# A helical minibinder against an HD-GYP domain protein

A lone tyrosine stands beside a glutamate on the largely helical, hydrophobic binding site of this target, an HD-GYP domain-containing protein from Pseudomonadota. An 86-residue minibinder lays two helices across it. All structures and binding effects here are computed, not measured, and may be mistaken.

Target: MQGVAPLIRAHHERWDGQGFPDGLRGTAIPLGARILAVADAYEDLRNGRIDGQALSPLDARRAVLAGRGSLFDPGVVDAFASLFSTAPPKP

Starting binder: MSDDDDDDDDSRDFLDRAFFIFYRIFAIAERYIKDTDEDWEATIETIKDALEALAEEFKEENPSPEEEEEIEEVKDYYIERLEELR

Folding the sequences together gives this model.
Amino acid sequence: MQGVAPLIRAHHERWDGQGFPDGLRGTAIPLGARILAVADAYEDLRNGRIDGQALSPLDARRAVLAGRGSLFDPGVVDAFASLFSTAPPKP
Amino acid sequence: MSDDDDDDDDSRDFLDRAFFIFYRIFAIAERYIKDTDEDWEATIETIKDALEALAEEFKEENPSPEEEEEIEEVKDYYIERLEELR
């Protein structure tokens, strides 16, 4: 019960400490929040939620990678990127 | 399956979006766990919390009762997949 609220609170933190609400930096951010941030960003980009233009899978992937080490945990981004080394699953 | 170049479908189902994000959280977590020496028990628990947090975010988009049930089912599916990594 107590794990979800801290994670919701923390998934807007940035790896570089420039996020909110607490300005957490690096591994001070819970891992689940670091992973959620990457997954949310990719889907927001795919659906045009950032600037109104839906990006292709490749362009959204590239935009997430561009945030590596600033917006996003480098290790999480690298794990995310490895999913595209093979054919991605489709529902 | 055809080429995906013309897959410009703004009617992408609410459930399809949910399914892709749940899958990505799980897939990232699985890969990340394999690459680190972190405490597996604590790591799995924080990922389960992330799946639950995501389900709450989708519920805030006012899904139909059927959509809400499907969100809970896909969440539970990936929670069970995480338990299998123990």

Each step mutates the parent, the best design so far, and is compared with it. Mutated residues always belong to the binder, and the residues they touch to the target.

## The helices and the Tyr42 patch

Leu51→Phe alters a helix 2 residue with no steady target contact. Predicted affinity is about the same, and the parent stays. The phenylalanine finds no partner either, although the pose shifts, bringing helix 1 against target Pro88 while contacts with Gly3, Leu31 and Ile35 drop away.

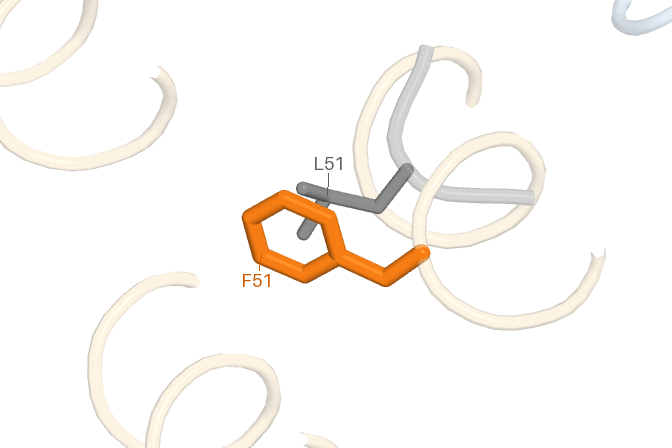
Leu51→Phe, with the old side chain gray and the new one orange; target residues, blue in these close-ups, are too distant to appear. Dashes in these pictures mark polar contacts in a single prediction; the text follows the consensus of the predictions, so the two can differ.

Arg24→Tyr, on helix 1, replaces a residue that rests on target Tyr42 and forms a salt bridge with Glu43. Predicted affinity is higher, making this the new parent. The tyrosine lies against both and also reaches Ala39 and Leu83. A broad ring covering nonpolar surface is apparently worth more than the ion pair.

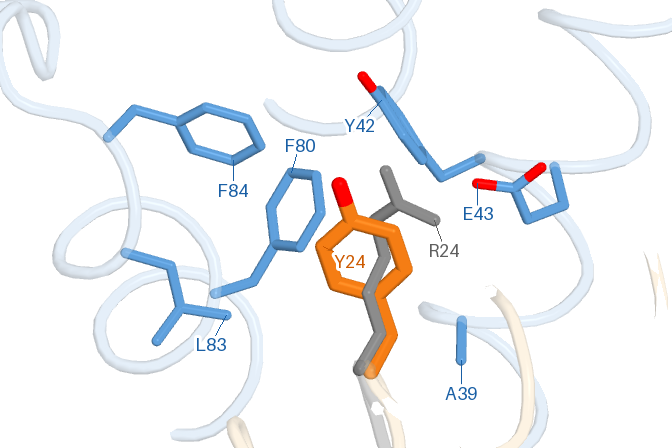
Arg24→Tyr with target Ala39, Tyr42, Glu43, Phe80, Leu83 and Phe84.

The next step combines Tyr24→Ser, Ile28→Met, Ala50→Val and Glu56→Gln. Tyr24 covers the patch just described, Ile28 sits on target Ile35, Val38 and Phe80, Ala50 meets Gly32, and Glu56 grazes Val4 and Ile8. The variant has lower predicted affinity and is dropped. Met28 keeps its partners and adds Ala79, Val50 moves to Leu7, and Gln56 loses touch. Ser24 only brushes Ala39 and Leu83, so the missing ring is a plausible, though not isolated, cause.

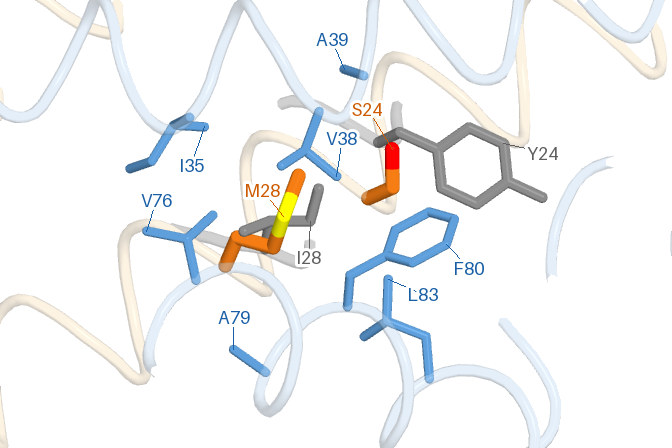
Ile28→Met and Tyr24→Ser with target Ile35, Val38, Ala39, Val76, Ala79, Phe80 and Leu83.

## Around target Gly32 and His11

Thr46→Ser and Glu56→Asp shorten two helix 2 side chains. The threonine touches target Leu31 and hydrogen-bonds to the Gly32 backbone, while the glutamate is peripheral. Predicted affinity hardly moves, so the parent stands. Serine preserves the hydrogen bond and Asp56 has no steady partner, suggesting that the trimmed atoms matter little here.

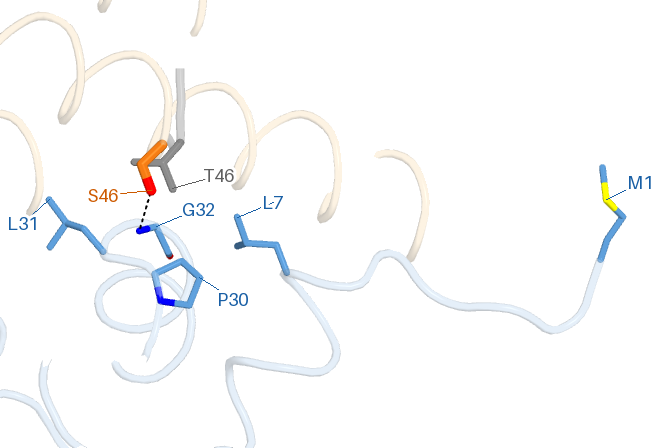
Thr46→Ser with target Met1, Leu7, Pro30, Leu31 and Gly32.

Asp35→Arg changes a helix 1 residue with no steady contact. It comes with Glu57→Met on helix 2, where the glutamate hydrogen-bonds to target His11 but lies near the like-charged Asp40. The pair gives higher predicted affinity and is carried forward. Arg35 reaches Asp78 and Ala79, and Met57 settles on Ile8 and His11, though binder Thr46 loses its hydrogen bond. Added packing and relief of repulsion could both contribute.

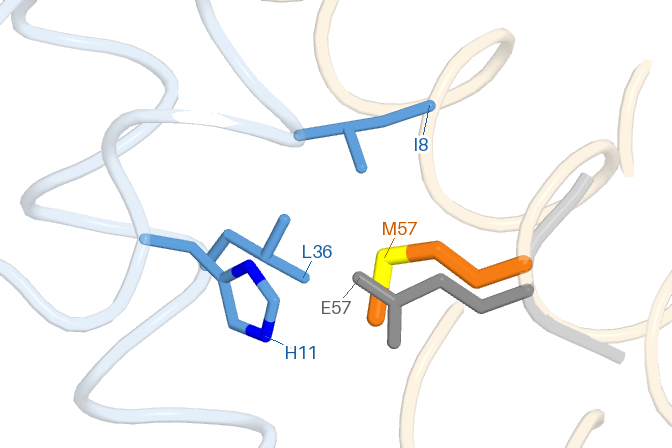
Glu57→Met with target Ile8, His11 and Leu36.

Ile25→Gly, Thr43→Arg, Asp49→Asn and Glu61→Met follow together. Ile25 rests on target Ile35 and Leu36, and Asp49 on Gly3; Thr43 and Glu61 graze Leu31 and Arg49, respectively. With predicted affinity essentially unchanged, the parent remains. Gly25 keeps only faint contact, and Asn49 and Met61 have none that lasts. Arg43 now leans on Leu31 and binder Arg17 pairs with Glu43, perhaps offsetting the losses.

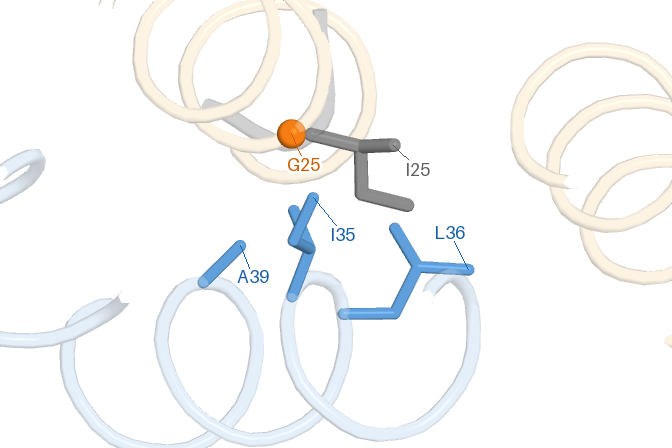
Ile25→Gly with target Ile35, Leu36 and Ala39.

Asp8→Ser, away from the interface, accompanies Thr46→Asn and Met57→Glu. Thr46 currently touches target Leu31, and Met57 covers Ile8 and His11. Here predicted affinity is lower, and none of these is kept. Ser8 stays clear of the target, Asn46 merely skims the Leu31 region, and Glu57 retains only Ile8. Returning an acid to this partly nonpolar spot may be the cost.

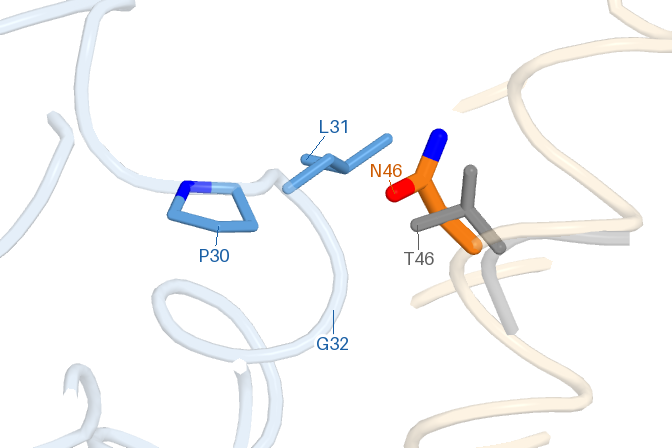
Thr46→Asn with target Pro30, Leu31 and Gly32.

## Helix 1 along target Ala79 to Leu83

Phe20→Asn, Ala27→Leu, Arg31→Glu and Thr46→Asp make up the next step. Phe20 lies against target Glu43, Ala27 against Leu83, Arg31 along Ala79, Ser82 and Leu83, and Thr46 against Leu31. Higher predicted affinity makes this combination the parent. Asn20 hydrogen-bonds to Glu43 and Glu31 to Ser82, while Leu27 and Asp46 keep their predecessors' partners. Better polar pairing and a fuller side chain over Leu83 are both reasonable explanations, but cannot be separated.

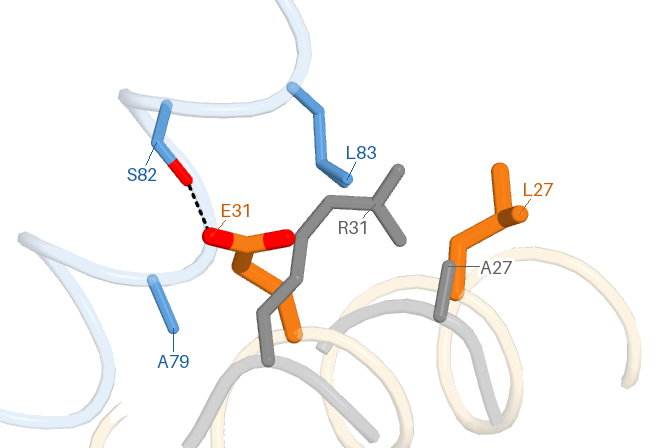
Arg31→Glu and Ala27→Leu with target Ala79, Ser82 and Leu83.

Ile28→Val is tried with Asp46→Ile and Leu54→Phe. Ile28 now nestles among target Ile35, Val38, Ala39 and Phe80, Asp46 touches Leu31, and Leu54 just reaches Leu36. Predicted affinity comes out lower, and the parent is retained. Ile46 stays on Leu31 and Phe54 meets Leu36 more fully, but Val28 loses Val38 and Ala39. An underfilled pocket is one likely contributor.

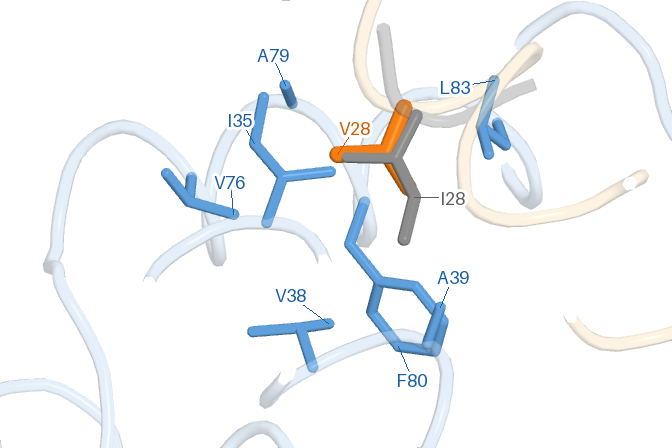
Ile28→Val with target Ile35, Val38, Ala39, Val76, Ala79, Phe80 and Leu83.

Glu31→Asn alone replaces the residue that rests on target Ala79 and hydrogen-bonds to Ser82. There is no real change in predicted affinity, and glutamate stays. Asparagine also bonds to Ser82, adds a bond to the Ala79 backbone and touches Leu83, which binder Leu27 releases. A negative charge seems unnecessary here.

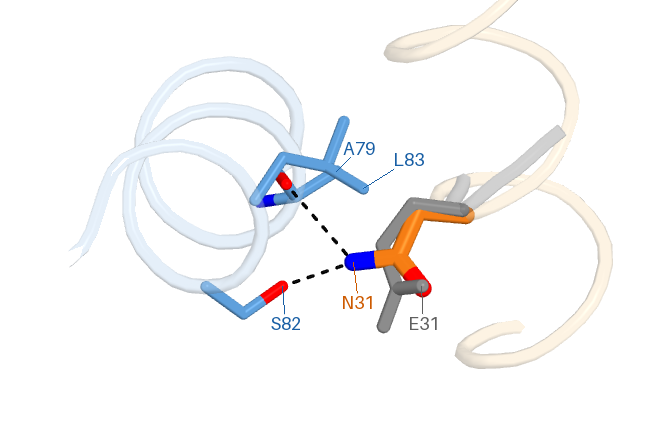
Glu31→Asn with target Ala79, Ser82 and Leu83.

## Around target Leu31 and Ile35

Of the residues changed by Lys34→Arg, Ile47→Val and Glu60→Ala, only Ile47 steadily touches the target, at Ile35. This variant's predicted affinity is higher, and it becomes the parent. Arg34 and Ala60 have no steady partners, Val47 only grazes Ile35, and binder Ile21 picks up Asp40. These contacts do not readily explain the gain.

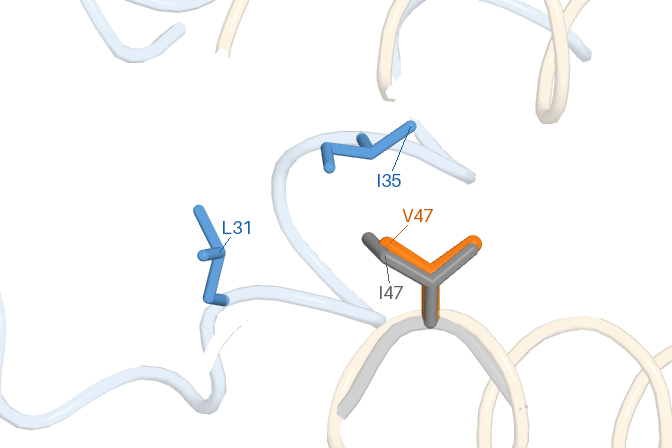
Ile47→Val with target Leu31 and Ile35.

Next come Leu27→Met, Tyr32→Phe, Arg35→His and Glu52→Met. Leu27 contacts target Leu83; Tyr32 spans Leu31, Gly75, Val76 and Ala79; Arg35 meets Asp78 and Ala79; and Glu52 touches Val4. The result is lower predicted affinity, so the set is discarded. Met27, Phe32 and Met52 keep the same partners, whereas His35 loses contact. That points to arginine's reach and charge, though the missing tyrosine hydroxyl could also matter.

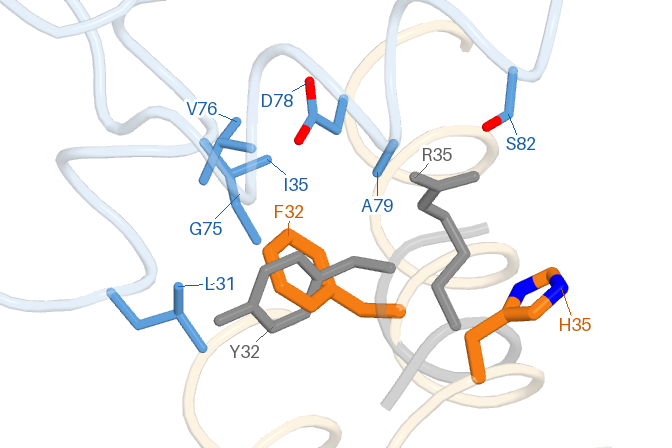
Tyr32→Phe and Arg35→His with target Leu31, Ile35, Gly75, Val76, Asp78, Ala79 and Ser82.

Ile25→Gly returns, with Thr43→Tyr and Asp46→Ser. Ile25 sits on target Ile35 and Leu36, and the other two on Leu31. Predicted affinity is lower this time, leaving the parent in place. Tyr43 holds Leu31 and Ser46 bonds to the Gly32 backbone, but Gly25 makes scant contact and binder Tyr24 slips off Ala39 and Glu43. Since Gly25 and Ser46 were each tolerated earlier, their context or Tyr43 may be responsible.

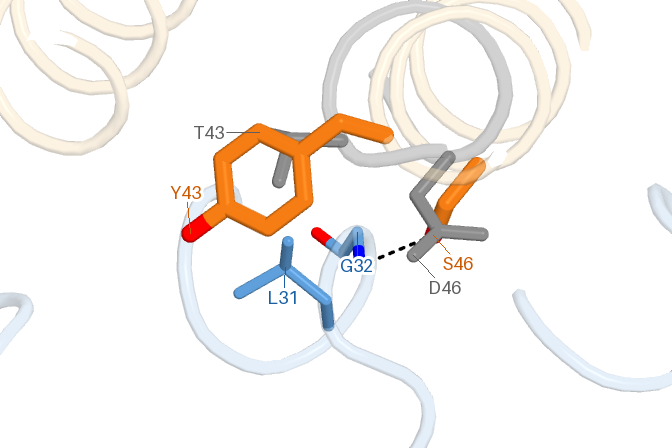
Asp46→Ser and Thr43→Tyr with target Leu31 and Gly32.

## Helix 1 from target Tyr42 and Arg49 to Phe80

Tyr24→Asn, by itself, replaces the ring lying on target Ala39, Tyr42 and Glu43. The mutant is set aside with lower predicted affinity. Asparagine scarcely reaches Ala39 and Tyr42. Together with the arginine and serine results, this suggests that the patch favors a large, flat side chain.

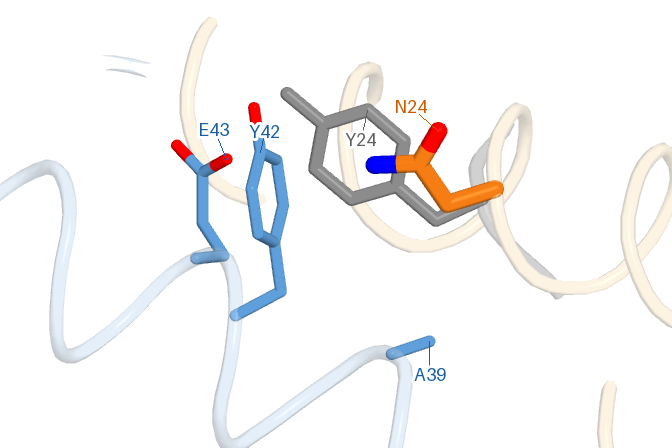
Tyr24→Asn with target Ala39, Tyr42 and Glu43.

Asp13→Glu lengthens an early helix 1 residue that has no steady partner. Predicted affinity stays level, and the parent is unchanged. The glutamate brushes target Arg49, probably too loosely for the opposite charges to help.

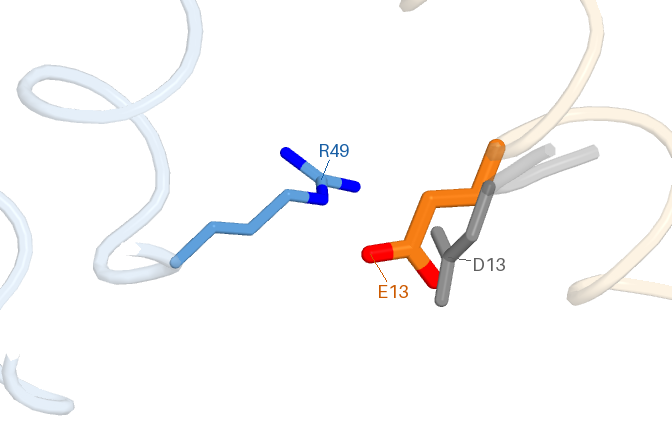
Asp13→Glu with target Arg49.

Ile28→Arg changes the residue seated among target Ile35, Val38, Ala39 and Phe80. Predicted affinity is far lower, and isoleucine stays. The variant cannot be placed on the target with confidence, so its contacts are unknown. Presumably this nonpolar pocket cannot accommodate a long, charged side chain.

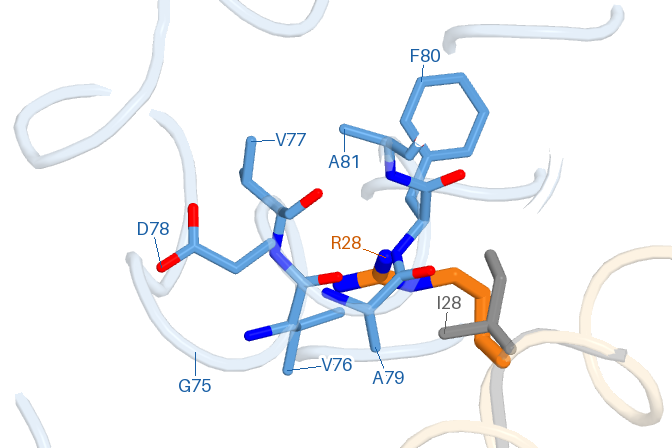
Ile28→Arg, overlaid on the parent's pose, with target Gly75 through Ala81.

## The whole interface

The best design is the parent established by Lys34→Arg, Ile47→Val and Glu60→Ala, which also carries Asn20, Tyr24, Leu27, Glu31, Arg35, Asp46 and Met57. Its predicted affinity is far higher than the starting binder's, and its interface is modelled with confidence.

Final binder: MSDDDDDDDDSRDFLDRAFNIFYYIFLIAEEYIRRTDEDWEATIEDVKDALEALAEMFKAENPSPEEEEEIEEVKDYYIERLEELR

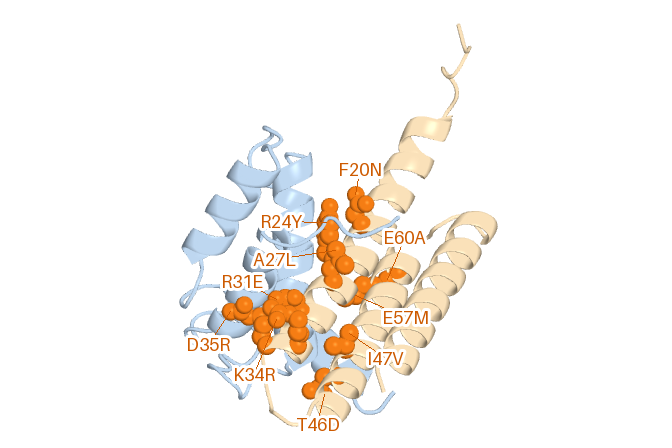
The final complex, with the target pale blue, the binder pale orange and side chains that differ from the start as orange spheres.

The predictions most clearly favor an aromatic ring at binder position 24, over target Ala39, Tyr42 and Glu43, and a hydrophobic residue of isoleucine's size at 28, against Ile35, Val38 and Phe80. Binder Tyr32 extends that packing toward Leu31 and Val76.

With less certainty, because these mutations came in groups, they favor methionine at 57 beside target Ile8 and His11, arginine at 35 near Asp78, leucine at 27 on Leu83, and hydrogen-bonding side chains at 20 and 31 for Glu43 and Ser82. They argue against small polar residues at 24, tentatively against an acid at 57, and most strongly against arginine at 28.